Student: The target is an AsnC family transcriptional regulator from Pseudomonadota.

Target sequence: MAKSDLDAFDRRLLTLVQHDASRTADSLAEEVGLSPSAVLRRLKRLRDDGVILATIAVVDPRKAGKPNFFLAALEIERERPEMIARLRQWLAAEEWIQQVYYVTGTADFILVVVAPDVGAYDTLMSRLMVDNPNVRRFTTNVALGVGKRSLFVPVDPAD

Starting minibinder sequence: GEEYDIHVYFPEDGRSITLDLKGFIMKFEYEPGPPATKEQIKEALDKFQKAVDEQKAEYEKRFD

This is the structural model for those sequences.
């Protein structure tokens, strides 16, 4: 469990930078009670250790083309583990597939897919089926609105 | 009334799409049916897109 690798300052910094990654070291230091140099060292370590995976811009889809969001529940054949590995790599390489979850229940994967429209989605997912014959079927719900898209990971209260 | 499922079958690779216009669900599977032409496929997808767009507009009126 990651708790033994993160102290309270680390957890506070992770919480703060998840809300606003543009915060200065001085601003963060003042809030958590560290020196700015200590903040910078901790953030660097958190990045180097892979705790912070990336810093990215979050774009409002309503102001950037109003694409559609599709939630796909994939059912696959599990008899050939190499084909499952191939499917995972295929999914990971597709920019329009924003999230991939291997799940419990009746489906095997849940995908979040962004595409300009249903036609573009059909084209992408048809390629998925052709390239990955272990995909037996899937069902897609189309999002009517995007209420919240957060990547926040709660790190408090872990202790 | 109207049937709410449009089934599109692609004989070249055996896949099919069912478009549920009432529930706004797309099903991708290997269910044989009458083969579809490119024009029929486009028409079905356009119809589904229109139905989705109308529902999105209703959602926006209620919340935005």
């Amino acid at each position: 469990m990651a708790k033994s690798d993160l102290d309270a300052f680390d957890r506070r910094l992770l919480t703060l930078v998840q809300h606003d990654a543009s915060r200065t070291a001085d601003s963060l230091a003042e809030e958590v009670g560290l020196s700015p140099s200590a903040v910078l060292r901790r953030l660097k370590r958190l990045r180097d250790d892979g705790v912070i995976l990336a810093t990215i811009a979050v774009v409002d889809p309503r102001k950037a083309g109003k694409p559609n969001f599709f939630l796909a529940a994939l059912e696959i054949e599990r008899e050939r583990p190499e084909m499952i590995a191939r499917l995972r790599q295929w999914l990971a390489a597709e920019e329009w597939i924003q999230q991939v979850y291997y799940v419990t229940g009746t489906a095997d994967f849940i995908l979040v897919v962004v595409a300009p429209d249903v036609g573009a989605y059909d084209t992408l997912m048809s390629r998925l089926m052709v390239d990955n014959p272990n995909v037996r079927r899937f069902t897609t719900n189309v999002a009517l609105g995007v209420g919240k898209r957060s990547l926040f990971v709660p790190v408090d209260p872990a202790d | 009334g109207e049937e709410y499922d449009i089934h599109v079958y692609f004989p070249e690779d055996g896949r099919s799409i069912t478009l549920d216009l009432k529930g706004f669900i797309m099903k991708f599977e290997y269910e044989p049916g009458p083969p579809a032409t490119k024009e029929q496929i486009k028409e079905a997808l356009d119809k589904f897109q229109k139905a989705v767009d109308e529902q999105k507009a209703e959602y926006e009126k209620r919340f935005d």

Tutor: All structures and binding changes here are computational predictions, not laboratory observations.

Student: What does p.Phe28Tyr do to the starting binder?

Tutor: Predicted affinity rises sharply, and this variant becomes the baseline. On the binder's third strand, Phe28 pairs its backbone with target Phe138 and rests its ring against Tyr121, Asp122, Met125 and Met129. Tyrosine keeps the pairing and hydrophobic contacts and adds a hydrogen bond to target Asp122. A hydroxyl probably suits that carboxylate better than a bare ring edge does.

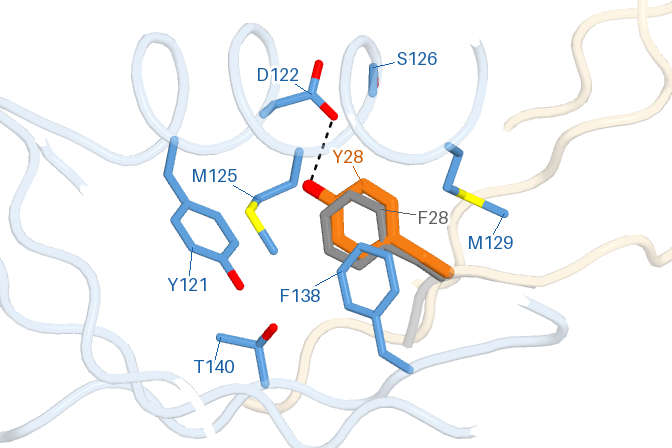
Binder p.Phe28Tyr, with the old side chain gray, the new one orange, and target residues including Asp122, Met129 and Phe138 blue. These views use one predicted model apiece and draw its polar contacts as dashes; the description keeps to bonds found in a majority of the models.

Student: And p.Phe24Leu, on the same strand?

Tutor: It comes out ahead in the prediction and joins the baseline. Both side chains only graze target Thr140 and Val142, so the contacts do not explain the gain.

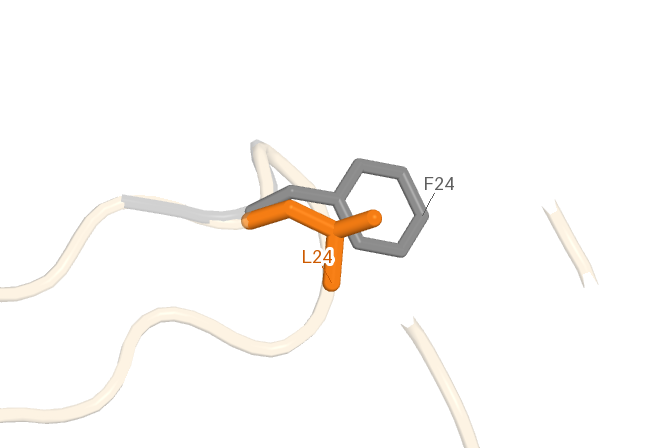
Binder p.Phe24Leu, with no target residue near enough to draw.

Student: What happens with p.Glu29Arg?

Tutor: Predicted affinity is about level, so Glu29 stays. This third-strand glutamate only brushes target Met129, Arg136 and Arg137. Arginine lies against target Arg137, but also brings two positive charges together. The added contact and the repulsion may offset each other.

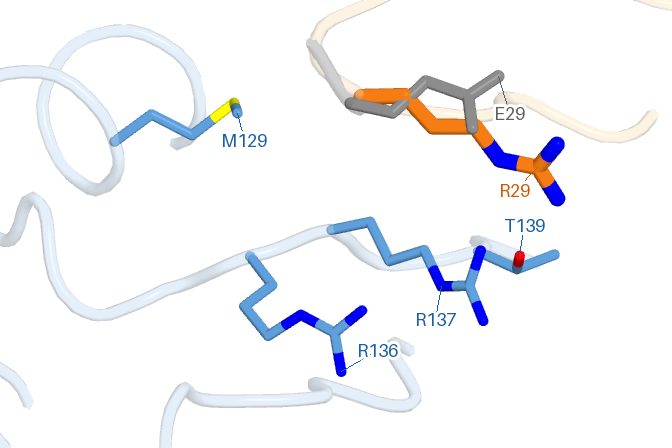
Binder p.Glu29Arg beside target Met129, Arg136, Arg137 and Thr139.

Student: How does p.Asp13Leu fare?

Tutor: It is predicted to be very harmful and is dropped. Asp13, in a binder loop, hardly reaches target Val130, whereas leucine settles against Ser126 and Val130 on the target helix. Meanwhile, binder Arg15 loses contact with target Val130, and binder Tyr30 with target Met129. Leucine may disturb its neighbours, though that is an uncertain explanation for so large a fall.

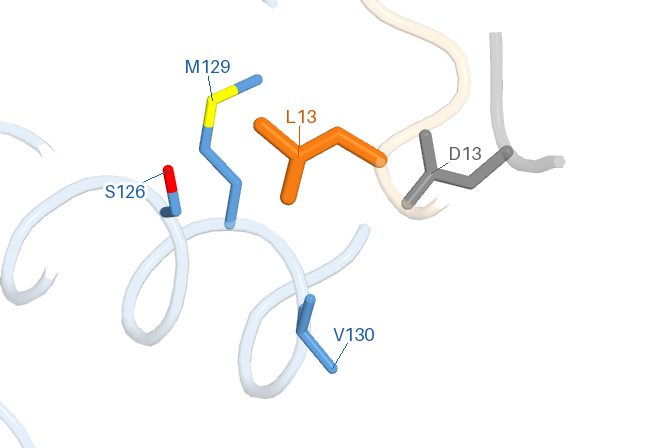
Binder p.Asp13Leu near target Ser126, Met129 and Val130, with the old binder superimposed on the new pose.

Student: What about p.Tyr28Phe, now that the binder has Leu24?

Tutor: Predicted affinity falls steeply, so Tyr28 remains. Phenylalanine occupies the same patch and keeps the backbone pairing with target Phe138, but its ring cannot hydrogen-bond to Asp122. Binder Arg15 and Tyr30 also lose contact with target Val130 and Arg136, respectively. The comparison points to the hydroxyl in both directions.

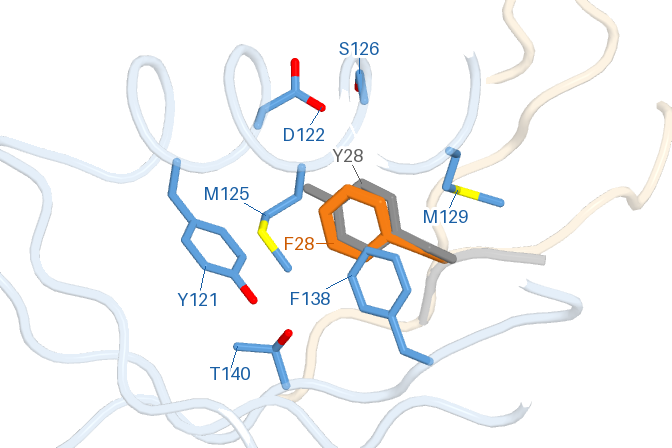
Binder p.Tyr28Phe among target residues including Tyr121, Asp122, Met129 and Phe138.

Student: What is the effect of p.Lys27Leu?

Tutor: This variant comes out behind in the prediction, and Lys27 is retained. Either residue at this third-strand position only skims target Phe138 and Thr139, with leucine also brushing Arg137. Next door, binder Tyr28 loses its packing against target Tyr121. Leucine seems to find little to bury itself against, but the contacts give no firm cause.

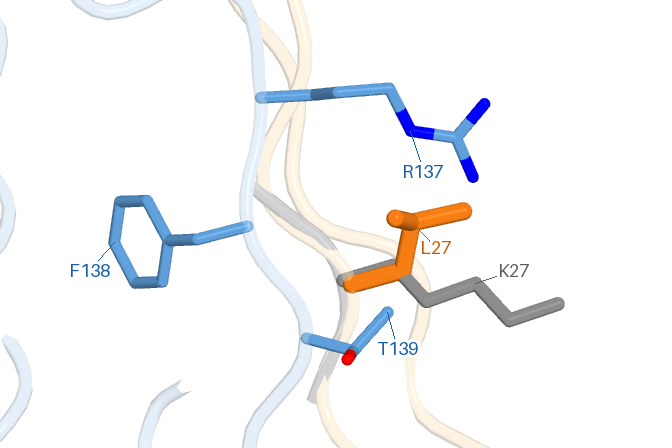
Binder p.Lys27Leu alongside target Arg137, Phe138 and Thr139.

Student: How about p.Met26Tyr?

Tutor: Predicted affinity falls, so the baseline keeps Met26. This third-strand methionine fits against target Val118, Tyr121 and Thr140 and pairs its backbone with Thr140. Tyrosine preserves all that, reaches target Phe138 and hydrogen-bonds to Asp122. However, binder Tyr28 loses its own bond to Asp122 and its contact with Tyr121. The two tyrosines appear to compete for one partner, so a new bond need not be a net gain.

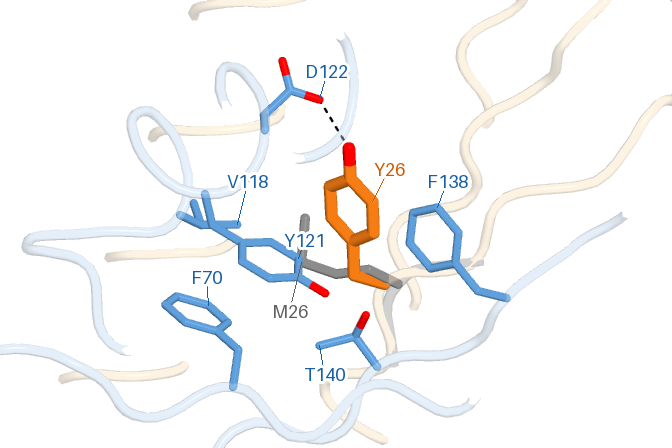
Binder p.Met26Tyr with target residues including Val118, Tyr121, Asp122 and Thr140.

Student: And p.Ala57Glu?

Tutor: It is predicted to be harmless but brings no advantage, and is not kept. Neither residue at this position on the binder helix makes lasting contact with the target. A hydrogen bond appears between binder Gln49 and target Asn68 without shifting the outcome.

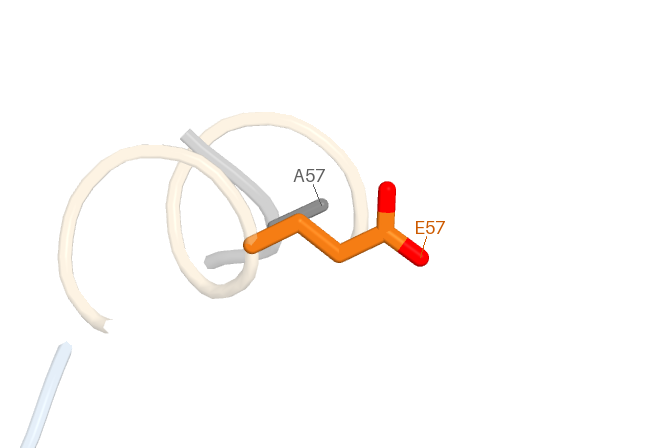
Binder p.Ala57Glu, with no target residue within drawing range.

Student: What does the pair p.Asp13Leu/p.Asp64Asn give?

Tutor: The pair comes out behind in the prediction, and neither mutation is carried forward. Binder Leu13 again meets target Ser126 and Val130, and binder Arg15 again loses Val130. Position 64, at the binder's end, has no stable target contact either way. A salt bridge forms between binder Glu29 and target Arg137, but apparently does not compensate. Leu13 is the likelier cause, given its result alone.

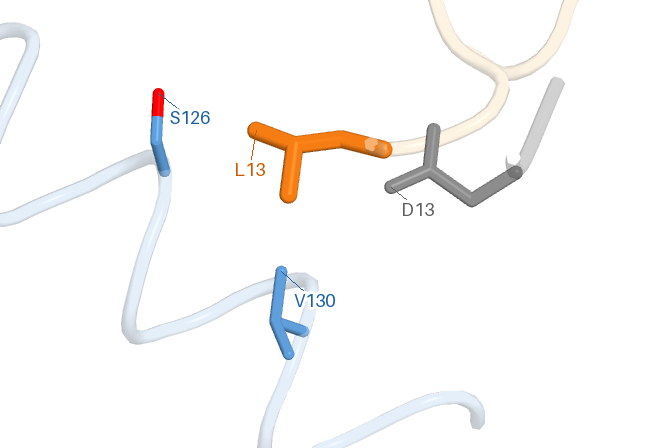
Binder p.Asp13Leu next to target Ser126 and Val130.

Student: How does p.Phe10Asp/p.Tyr30Arg compare?

Tutor: Predicted affinity rises, and both mutations enter the baseline. In the loop after the binder's third strand, Tyr30 leans on target Met129 and Arg136. Arginine instead hydrogen-bonds to the backbone of target Met129, Asn132 and Val135, while resting against Met129 and Pro133. Its guanidinium group is well suited to the carbonyls exposed where a helix ends. Binder Arg15 also gains a salt bridge to target Asp122, although binder Tyr28 loses some packing. Position 10, on the first strand, has no persistent target contact before or after. Arg30 is thus the more visible explanation, but no variant separates the two mutations.

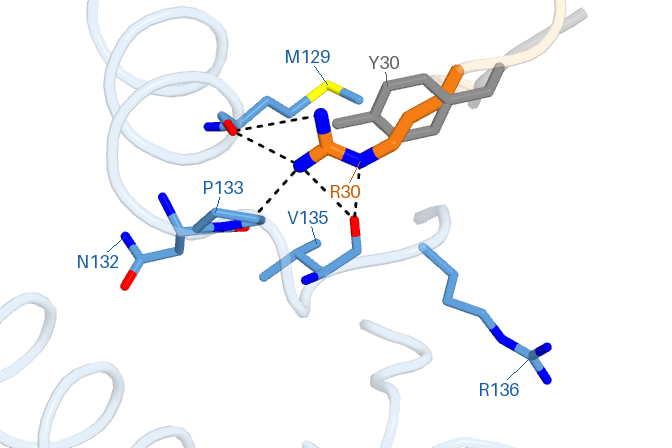
Binder p.Tyr30Arg with target Met129, Asn132, Pro133, Val135 and Arg136.

Student: What follows from p.Gln55Val?

Tutor: Predicted affinity holds steady, and Gln55 stays. Both side chains reach from the binder helix to target Leu144, which seems to accept either. Elsewhere, a hydrogen bond to target Ser126 passes from binder Arg15 to binder Asp13.

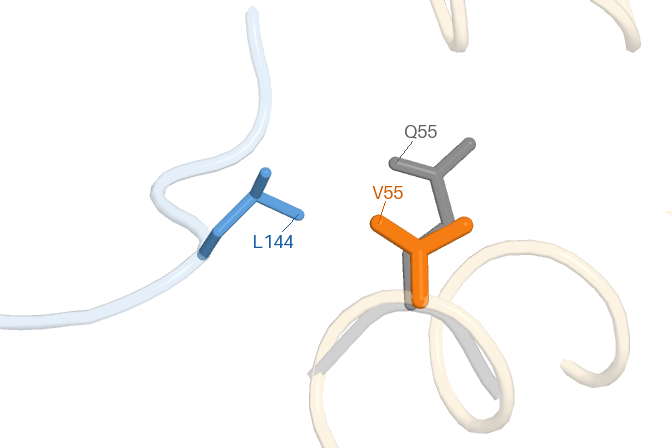
Binder p.Gln55Val beside target Leu144.

Student: And p.Arg30Asp/p.Gln55Phe?

Tutor: This combination is predicted to be harmful and is set aside. Binder Asp30 contacts target Arg136 and pairs with its backbone, but arginine's bonds to target Met129, Asn132 and Val135 are gone. Aspartate is short, and its carboxylate cannot donate hydrogen bonds to carbonyls. Binder Phe55, despite its size, only grazes target Leu144. Either change could contribute.

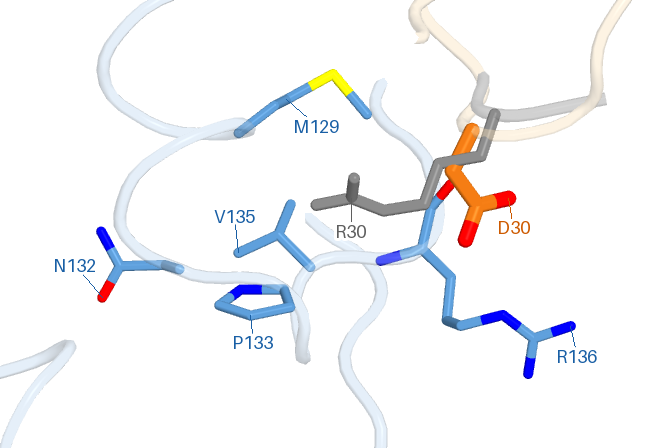
Binder p.Arg30Asp with target Met129, Asn132, Pro133, Val135 and Arg136.

Student: What about p.Met26Arg/p.Glu29Asp?

Tutor: It comes out far behind in the prediction, leaving the baseline unchanged. Binder Arg26 gives up methionine's packing against target Val118, Tyr121 and Thr140, along with the backbone bond to Thr140. Binder Asp29 loses only faint contacts, while binder Tyr28 slips off target Met129. A charge at the largely hydrophobic site of position 26 plausibly unsettles the strand pairing, though that mutation is not tested alone.

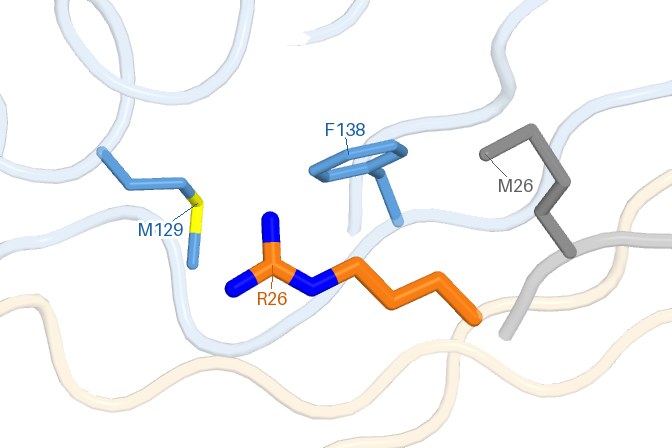
Binder p.Met26Arg with target Met129 and Phe138, the old binder overlaid on the new pose.

Student: Where does p.Leu24Glu/p.Gln49Met land?

Tutor: Predicted affinity falls, and neither is adopted. From the binder helix, Gln49 touches target Asp117 and Val118 and hydrogen-bonds to the Val118 backbone. Methionine touches target Val118 and Val142 but loses that bond. Binder Glu24 gains a backbone hydrogen bond with target Asn141, yet binder Met26 and Phe48 both lose contact with Val118. A looser fit around Val118 may be responsible, and the two mutations' shares cannot be separated.

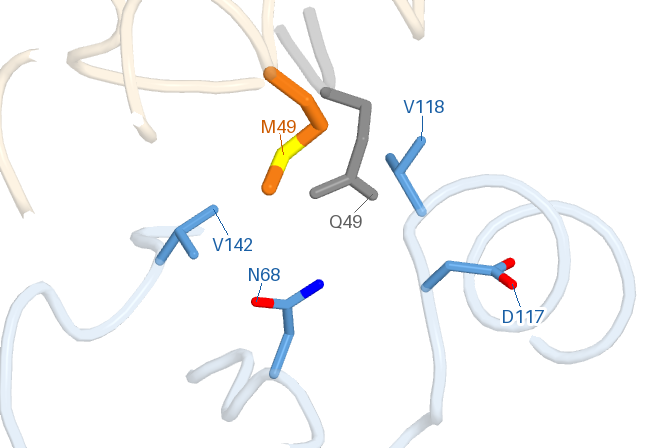
Binder p.Gln49Met near target Asn68, Asp117, Val118 and Val142.

Student: What does p.Asp13Trp/p.Val52Tyr do?

Tutor: It finishes about even in the prediction, so the baseline stands. Binder Trp13 lies against target Ser126, Arg127 and Val130. On the binder helix, Val52 touches only target Val142, while tyrosine adds Asn68, Ala143 and Leu144 and hydrogen-bonds to the Ala143 backbone. Binder Arg15 and Gln49 lose some packing. The mutations may cancel out or may both be neutral; either way, broader contact does not ensure higher predicted affinity.

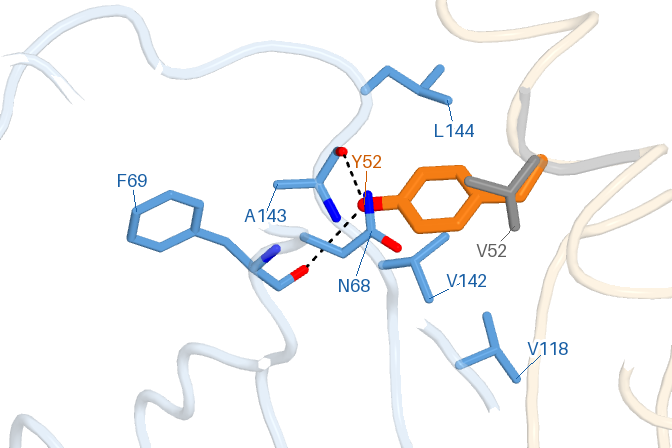
Binder p.Val52Tyr with target residues including Asn68, Val142, Ala143 and Leu144.

Student: And p.Glu29Ala?

Tutor: It is predicted to be harmless, with no gain, so Glu29 remains. Alanine, like glutamate, makes only glancing contact with target Met129, Arg136 and Arg137. Together with the arginine variant, this suggests that the side chain here matters little.

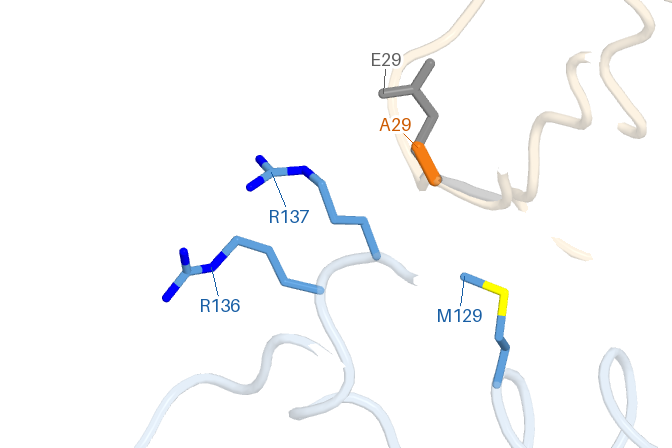
Binder p.Glu29Ala beside target Met129, Arg136 and Arg137.

Student: Which design is best overall?

Tutor: The baseline carrying p.Phe10Asp/p.Phe24Leu/p.Phe28Tyr/p.Tyr30Arg, which comes out far ahead of the start in the prediction and has a confidently modelled interface.

Its sequence: GEEYDIHVYDPEDGRSITLDLKGLIMKYEREPGPPATKEQIKEALDKFQKAVDEQKAEYEKRFD

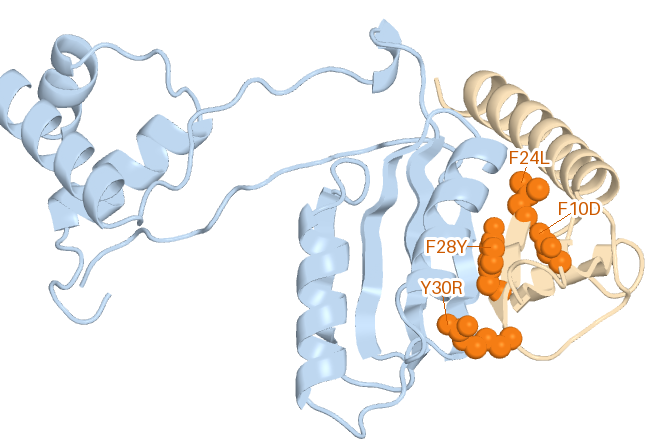
The whole final complex, with the target pale blue, the binder pale orange, and side chains that differ from the start as orange spheres.

Student: So what does this target want from a binder?

Tutor: The predictions favor a strand whose backbone pairs with target Thr140 and Phe138 through binder positions 26 and 28. Position 26 does best with flexible, hydrophobic methionine against target Val118 and Tyr121. Position 28 shows the clearest preference, for tyrosine, with its ring against target Met129 and Phe138 and its hydroxyl bonded to Asp122. Leucine is favored over phenylalanine at 24, for unclear reasons.

Around that strand, binder Arg30, introduced together with Asp10, bonds to the backbone at the end of the target helix, and binder Arg15 engages target Asp122 and Ser126. On the binder helix, Leu45, Phe48 and Val52 supply nonpolar cover for target Val118 and Val142, Gln49 bonds to the Val118 backbone, and Gln55, Lys56 and Tyr59 gather around target Leu144.

Binder positions 29, 55 and 57 tolerate the single mutations tried. The predictions argue against leucine at 13 or 27, phenylalanine at 28 and a competing tyrosine at 26. Less certainly, since they appear only in pairs, they also disfavor arginine at 26, aspartate at 30 and methionine at 49.